# Editing an antibody against a phage head-tail connector protein

The starting design is an antibody Fv, a pair of heavy and light variable domains. Its target is a phage gp6-like head-tail connector protein from Pseudomonadota.

Target sequence: MTVIDIDVAMQHLRAECEDKSYVTLVLEAAEDNAMQFLNRFFYADTDSMAAAVLDGSAGGAPMLINPSVRAACLLIAGMLYNSREDAVTGTTVSELPQGSRSLLMPYRVGLGV

Starting design: VH: QVQLVQSGAEVKKPGSSVKVSCKASGGIFSLASISWVRQAPGQGLEYLGWIIVLFGKTKYNEKFKGRVTITADKSTSTAYMELSSLRSEDTAVYYCARDSDLDEDYDPLAYWGQGTMVTVSS VL: DVVMTQSPLSLPVTLGQPASISCRSSQSLVSDSGNNFLYWFQQRPGQSPRRLIYKASNRASGVPDRFSGSGSGTDFTLKISRVEAEDVGVYYCMQSFQSLFTFGQGTKLEIK

Predicted structure:
Amino acid sequence: MTVIDIDVAMQHLRAECEDKSYVTLVLEAAEDNAMQFLNRFFYADTDSMAAAVLDGSAGGAPMLINPSVRAACLLIAGMLYNSREDAVTGTTVSELPQGSRSLLMPYRVGLGV
Amino acid sequence: QVQLVQSGAEVKKPGSSVKVSCKASGGIFSLASISWVRQAPGQGLEYLGWIIVLFGKTKYNEKFKGRVTITADKSTSTAYMELSSLRSEDTAVYYCARDSDLDEDYDPLAYWGQGTMVTVSS
Amino acid sequence: DVVMTQSPLSLPVTLGQPASISCRSSQSLVSDSGNNFLYWFQQRPGQSPRRLIYKASNRASGVPDRFSGSGSGTDFTLKISRVEAEDVGVYYCMQSFQSLFTFGQGTKLEIK
Repeated sequence: MTVIDIDVAMQHLRAECEDKSYVTLVLEAAEDNAMQFLNRFFYADTDSMAAAVLDGSAGGAPMLINPSVRAACLLIAGMLYNSREDAVTGTTVSELPQGSRSLLMPYRVGLGV
Repeated sequence: QVQLVQSGAEVKKPGSSVKVSCKASGGIFSLASISWVRQAPGQGLEYLGWIIVLFGKTKYNEKFKGRVTITADKSTSTAYMELSSLRSEDTAVYYCARDSDLDEDYDPLAYWGQGTMVTVSS
Repeated sequence: DVVMTQSPLSLPVTLGQPASISCRSSQSLVSDSGNNFLYWFQQRPGQSPRRLIYKASNRASGVPDRFSGSGSGTDFTLKISRVEAEDVGVYYCMQSFQSLFTFGQGTKLEIK
């Protein structure tokens, strides 16, 4: 299950409906990479975030997704989608698209502050 | 706010090519998907194709069968559409349009350029 | 190719009266998530098209609330509750369900 609406990713990537399962995999990988970079989990809405806090899965710094994080995830997904060989291996933090790091950096936690 | 400013009107001879520019300001150009649409005098809108700027990925309406080339230059925030082997029926206003950016409710062709009249005459 | 068919192609309307424009697609435009990838654009005389309605029923920013969109799947409607002089122009539906978009033929709205 993705935090970002799969239809947004399908439209942004200009993907055909036959690719929906692959775009889902790619978007999940992009969200995971973004969460790793942020050192925090993000959620679609307050209800899903509250549930994660209650069950202990939210970590120390949960957040709601925002336009910058969404844009970063879509940049990462686009890189993975257009490079099909890398989708299953994921993208390391050091390999994130340049624009995505700038969009994520303001919300990053745990950098020895 | 996103703005799209297109190059000026062109008069061309049959058999030649035209390249129309579309300079974008506002938004994040690397996230942009730019579409090209034309409208012959007194006619409806006809979709030509699109580019995803970051990857240079394109798709074209098969009606034009290799006569259309769409490109983008990230350093100048400018998209281009080139139509080759011009015919009189290519006389039209050519529009660029851009999808919404960073919007929770994504929509295509949210912003339109002013149009570029291309006249093909002998 | 998704074919978009608009009806009527010409729509003369008395000021202050409602107007209704139909758009039919050759295949369903609804995703598994329930989103309809159907869009309405307005082109006033001498101007570029502008967005009116996205995802079948959502008004774009700056669009008066006399404009509304409805429908799902293959049949969609744009309604203007009370036509004003500034509404003169051509209205287009468009699909983005497939990666290559297609427009309807356009509906020319005129004041009687």

All structures and outcomes here are computed predictions, plausible but untested by experiment. Residues are numbered sequentially along each chain, not by an antibody scheme.

The binder sits across a mostly helical surface that includes two loop residues, Arg14 and Glu16. Heavy Trp50, heavy Ile52 and light Phe101 gather around target Arg14, which forms a salt bridge with heavy Asp99. Target Glu16 meets heavy Lys59 and light Ser99. Elsewhere, the light chain's first binding loop, CDR-L1, reaches target Asp5, Asp7, Gln11 and Lys20, while the heavy loops cover the stretch from target Arg70 to Asn82.

## Round 1: Heavy Ser35Glu, Ile52Glu and Asp99Tyr

All three edits surround target Arg14. Heavy Ser35 grazes it, heavy Ile52 rests against it and target Leu13, and heavy Asp99 pairs with its charge.

With these edits in place, the binder is predicted to underperform the starting design by a wide margin, and they are dropped. No reliable pose emerges. Two new acids might seem to suit an arginine, but they probably cannot replace a well-placed salt bridge and a nonpolar contact. No single edit can be blamed.

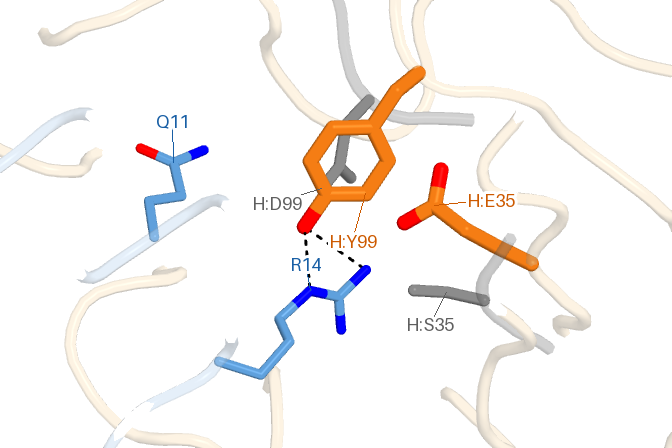
Heavy Asp99Tyr and Ser35Glu near target Gln11 and Arg14, with old side chains gray, new ones orange and target residues blue. Here and below, any dashes link polar atoms that lie close in one sampled model; the description keeps to bonds found in a majority of the models.

## Round 2: Light Gln98His

Light Gln98, in CDR-L3, only brushes target Glu16.

Predicted binding, given Gln98His, stays about level, so the starting design remains the current lead. Histidine makes the same glancing contact. Being mostly uncharged at neutral pH, it likely offers the glutamate little that glutamine does not.

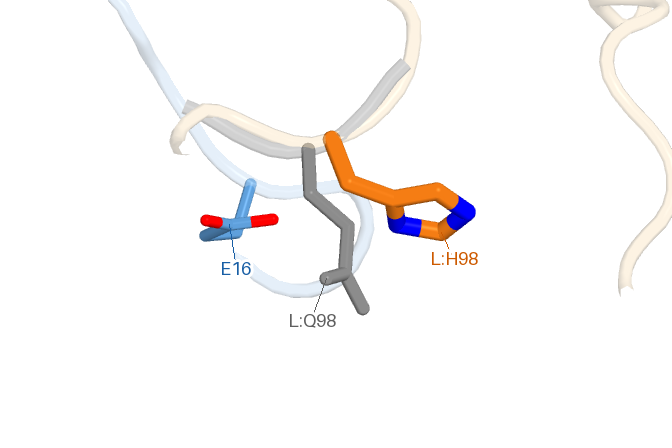
Light Gln98His beside target Glu16.

## Round 3: Heavy Asp99Gln

This edit replaces the CDR-H3 aspartate that bridges to target Arg14 with a longer, neutral amide.

The model suggests that Asp99Gln leaves affinity far lower than before, and the aspartate stays. The variant cannot be placed with confidence. Glutamine can form hydrogen bonds but cannot balance arginine's charge, so the missing salt bridge is the likely cause.

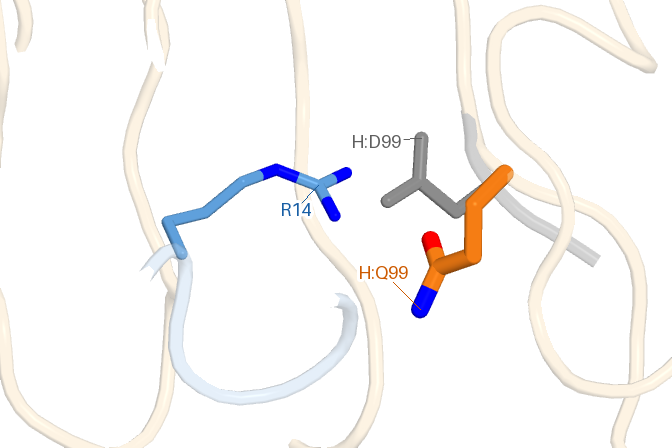
Heavy Asp99Gln beside target Arg14.

## Round 4: Heavy Phe55His, Lys57Thr and Glu104Trp

In CDR-H2, heavy Phe55 lies against target Gly78, Met79 and Asn82, while heavy Lys57 skims target Leu13, Tyr81 and Asn82. Heavy Glu104, in CDR-H3, leans on target Arg70.

Once these edits are introduced, the modelled interaction weakens sharply, and none is kept. There is no dependable pose to inspect. A more polar ring may suit the methionine patch poorly, and losing an acid near target Arg70 may also cost something, but the effects cannot be separated.

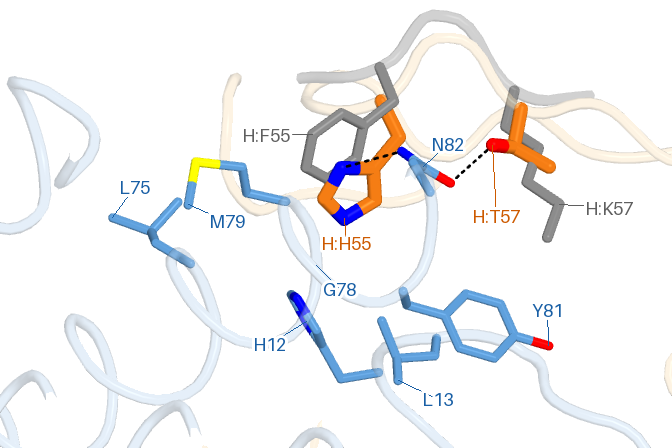
Heavy Phe55His and Lys57Thr among target residues including Leu13, Gly78, Met79, Tyr81 and Asn82.

## Round 5: Heavy Lys57Leu, light Phe37Asn and light Gln98Asn

Light Phe37, in CDR-L1, presses against target Asp7 and Gln11. Heavy Lys57 sits at the fringe of target Leu13, Tyr81 and Asn82, and light Gln98 at the fringe of target Glu16.

With these edits, the binder is expected to bind much less tightly, so the current lead stands. The pose is uncertain. Losing the broad phenylalanine ring is a plausible cause, though the other edits may contribute.

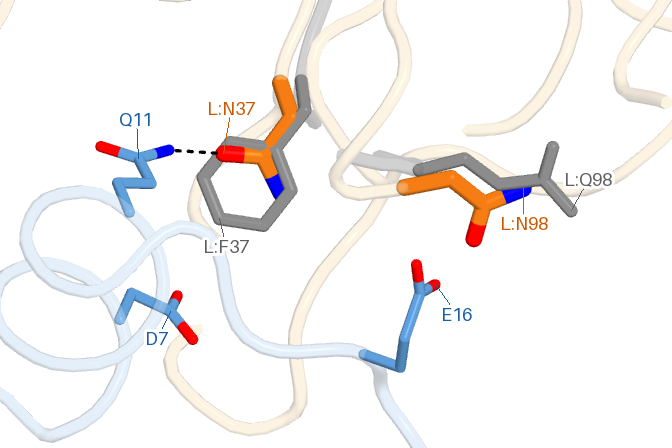
Light Phe37Asn and Gln98Asn with target Asp7, Gln11 and Glu16.

## Round 6: Heavy Asp99Asn

Heavy Asp99, the salt-bridge partner of target Arg14, becomes a neutral residue of almost the same shape.

The Asp99Asn variant loses predicted affinity and is set aside. It too lacks a trustworthy pose. The loss is milder than with glutamine, perhaps because asparagine fits the space better. Together, the two amides suggest that the negative charge itself matters.

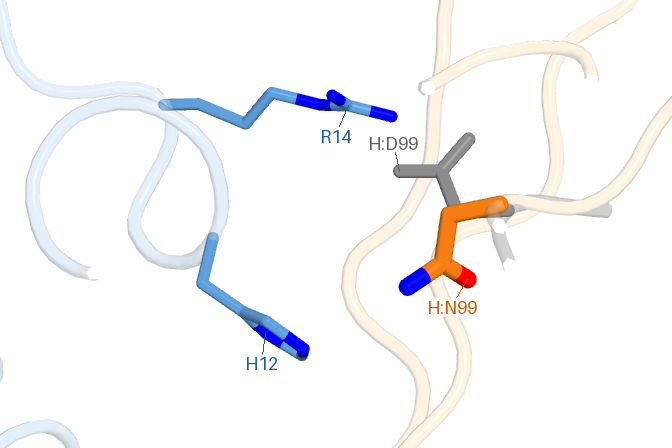
Heavy Asp99Asn near target His12 and Arg14.

## Round 7: Light Gln98Arg

Light Gln98, just within reach of target Glu16, becomes a long, positively charged residue.

With Gln98Arg in place, the binder outperforms the current lead in the model, and the edit is carried forward. The arginine lies along target Glu16 and forms salt bridges with both Glu16 and Glu18. Its reach and full charge probably supply what glutamine and histidine lack.

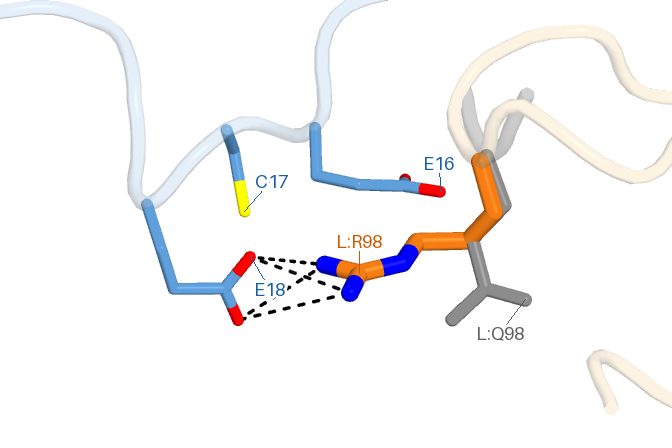
Light Gln98Arg with target Glu16, Cys17 and Glu18.

## Round 8: Heavy Ser33Asp, Lys57Trp and Tyr106Phe

Heavy Ser33, in CDR-H1, grazes target Arg14, and heavy Lys57 skims target Leu13, Tyr81 and Asn82. In the current lead, heavy Tyr106 of CDR-H3 rests on target Val8, Gln11 and His12.

Computed binding, given these edits, drops steeply, and all are discarded. Locally, the new contacts look reasonable. Heavy Asp33 bridges to target Arg14, heavy Trp57 covers target Tyr81 and hydrogen-bonds to Asn82, and heavy Phe106 meets target His12 and Leu74, with a backbone hydrogen bond to Gln11.

However, heavy Asp99 loses its salt bridge, heavy Leu102 leaves target His12, and light Ser96 loses its backbone bond to target Gln11. The new aspartate may compete with heavy Asp99 for the arginine, although this round cannot isolate that effect.

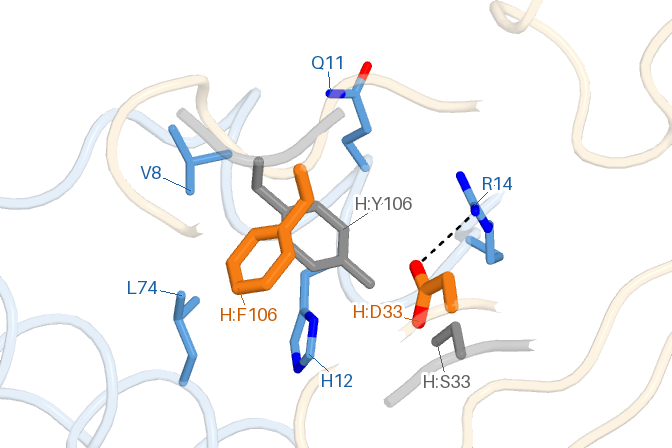
Heavy Tyr106Phe and Ser33Asp with target Val8, Gln11, His12, Arg14 and Leu74.

## Round 9: Light Ser99Asp

Light Ser99, in CDR-L3, nestles against target Arg14 and hydrogen-bonds to target Glu16 through both backbone and side chain.

The model suggests that Ser99Asp leaves affinity much lower than before, so the serine stays. The aspartate puts a negative charge close to target Glu16, and light Arg98 stops lying against that residue. Trading a hydrogen-bond donor for a repelling charge likely explains the loss.

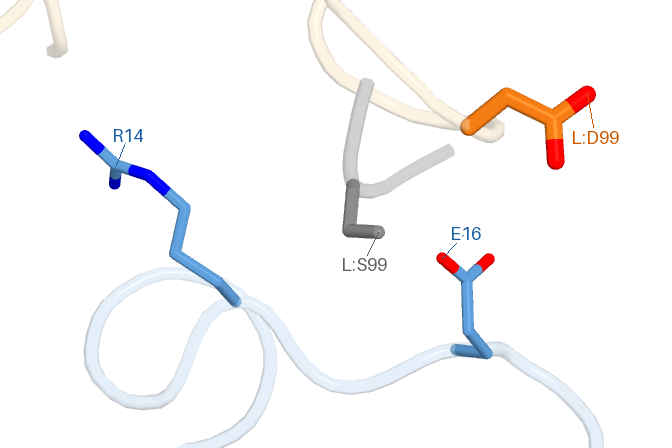
Light Ser99Asp beside target Arg14 and Glu16.

## Round 10: Heavy Ser100Thr

Heavy Ser100 lies in CDR-H3 but makes no lasting contact with the target.

Once Ser100Thr is introduced, the predicted interaction persists essentially unaltered, and the edit is not adopted. Threonine makes no steady contact either. Heavy Tyr106 gains a hydrogen bond to target Arg14 and loses its packing against target His12, changes that may offset each other.

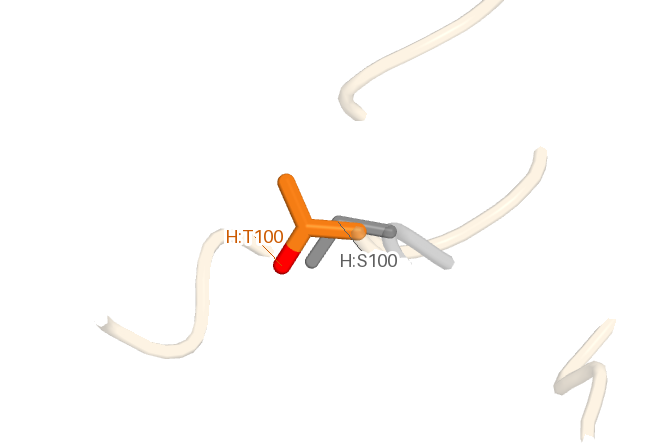
Heavy Ser100Thr, with no target residue close enough to draw.

## Round 11: Light Leu100His

Light Leu100, in CDR-L3, has no consistent partner on the target.

With Leu100His, the binder is expected to bind about as tightly, and the current lead is unchanged. Histidine only brushes target Glu16, probably too faintly to matter.

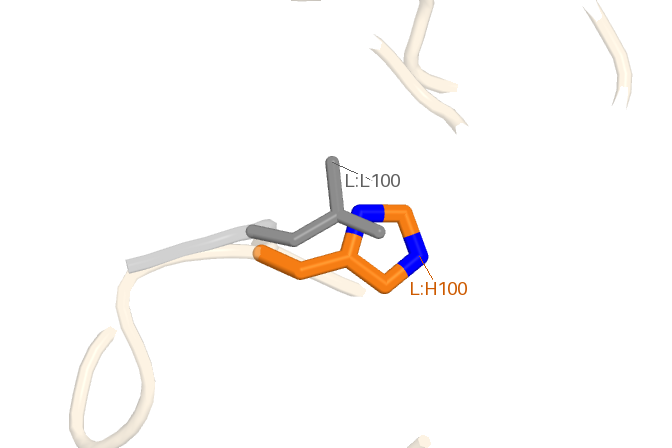
Light Leu100His, with no target residue near enough to show.

## Round 12: Heavy Ser33Asn

Heavy Ser33, in marginal contact with target Arg14, becomes a neutral amide.

The Ser33Asn variant gains predicted affinity and becomes the current lead. Asparagine hydrogen-bonds to the backbone of target His12 and settles against Arg14. Unlike the aspartate in round 8, its side chain can donate a hydrogen bond and adds no rival charge, which may be why it fits here.

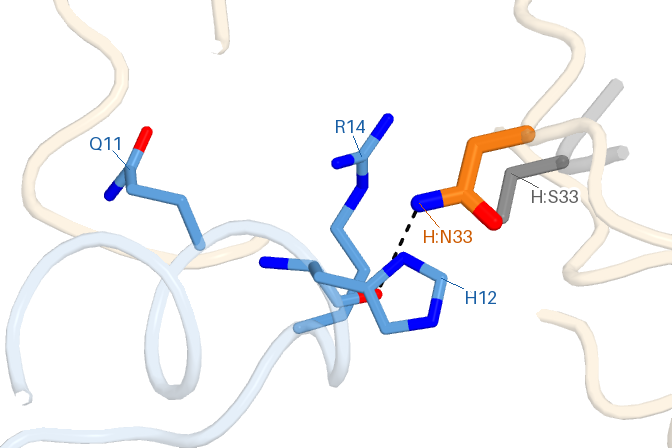
Heavy Ser33Asn with target Gln11, His12 and Arg14.

## Round 13: Heavy Asp103Leu, heavy Ala110Pro and light Ser33Asn

In CDR-H3, heavy Asp103 lightly touches target Val8 and Arg70, while heavy Ala110 has no steady contact. Light Ser33, in CDR-L1, skims target Ile6 and Asp7.

With these edits in place, the binder is predicted to outperform the current lead, and all three are kept. Heavy Leu103 rests on target Pro67, light Asn33 hydrogen-bonds to target Asp5 and lies against Asp7, and heavy Pro110 still has no steady partner. Elsewhere, heavy Ser35 and the framework residue heavy Tyr47 gain hydrogen bonds to target Arg14, while heavy Asn33 stops packing against it. Heavy Leu102 reaches target Leu75.

Added nonpolar contact, new hydrogen bonds or a loop stiffened by proline could each help, so the credit belongs to the set.

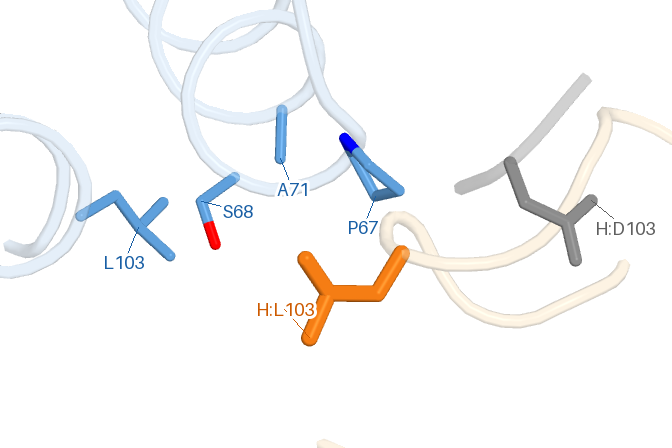
Heavy Asp103Leu, with the old binder laid onto the new pose, near target Pro67, Ser68, Ala71 and the target's own Leu103.

## Round 14: Light Tyr39Ser

Light Tyr39, in CDR-L1, makes only glancing contact with target Gln11.

Modelled binding, given Tyr39Ser, drops, and the tyrosine is retained. Serine has no stable contact, and the effects spread. Heavy Leu102 loses target Ala71, heavy Tyr106 loses target His12, and light Ser96 loses a hydrogen bond to target Gln11. The large ring probably supports the neighboring loops.

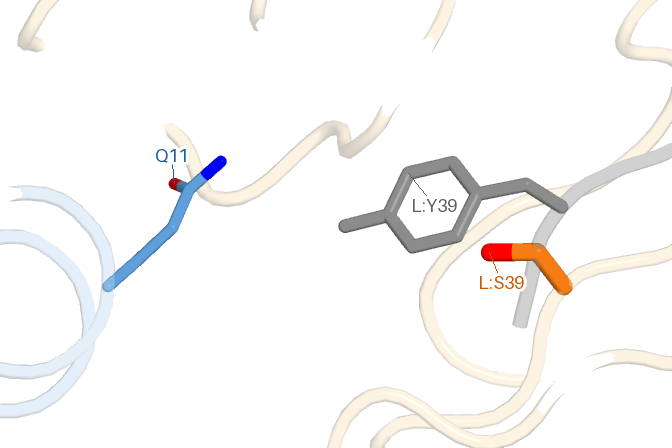
Light Tyr39Ser near target Gln11.

## The final design

The best design comes from round 13 and is predicted to bind far better than the start, with a confidently modelled interface. It carries heavy Ser33Asn, Asp103Leu and Ala110Pro, plus light Ser33Asn and Gln98Arg.

Final design: VH: QVQLVQSGAEVKKPGSSVKVSCKASGGIFSLANISWVRQAPGQGLEYLGWIIVLFGKTKYNEKFKGRVTITADKSTSTAYMELSSLRSEDTAVYYCARDSDLLEDYDPLPYWGQGTMVTVSS VL: DVVMTQSPLSLPVTLGQPASISCRSSQSLVSDNGNNFLYWFQQRPGQSPRRLIYKASNRASGVPDRFSGSGSGTDFTLKISRVEAEDVGVYYCMQSFRSLFTFGQGTKLEIK

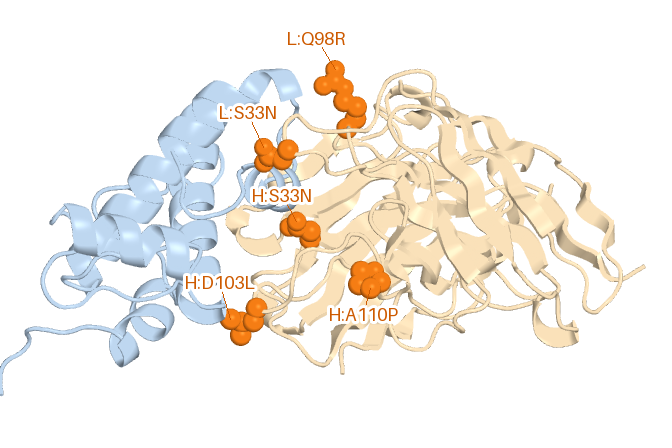
The whole final complex, with the target pale blue, the binder pale orange and side chains that differ from the start as orange spheres.

## What this target wants

Around target Arg14, the predictions favor aspartate at heavy 99 and a neutral asparagine at heavy 33, which bonds to the nearby target backbone. Heavy Trp50 and light Phe101, never edited, provide aromatic walls. At target Glu16 and Glu18, the preference is for positive charge and hydrogen-bond donors: arginine at light 98 and serine at light 99, alongside heavy Lys59.

Along the helices, the favored design keeps rings at heavy 55, heavy 106 and light 37, leucines at heavy 31, 102 and 103, and small polar CDR-L1 residues facing target Asp5 and Asp7. These choices rest on modelled contacts and grouped edits, so they are less certain.

The predictions argue against neutralizing heavy Asp99, placing an acid at light 99 or cutting light Tyr39 down to serine, and more tentatively against crowding target Arg14 with extra acids. They favor adding contacts at lightly engaged positions while preserving the central salt bridge and the residues that appear to support the loops.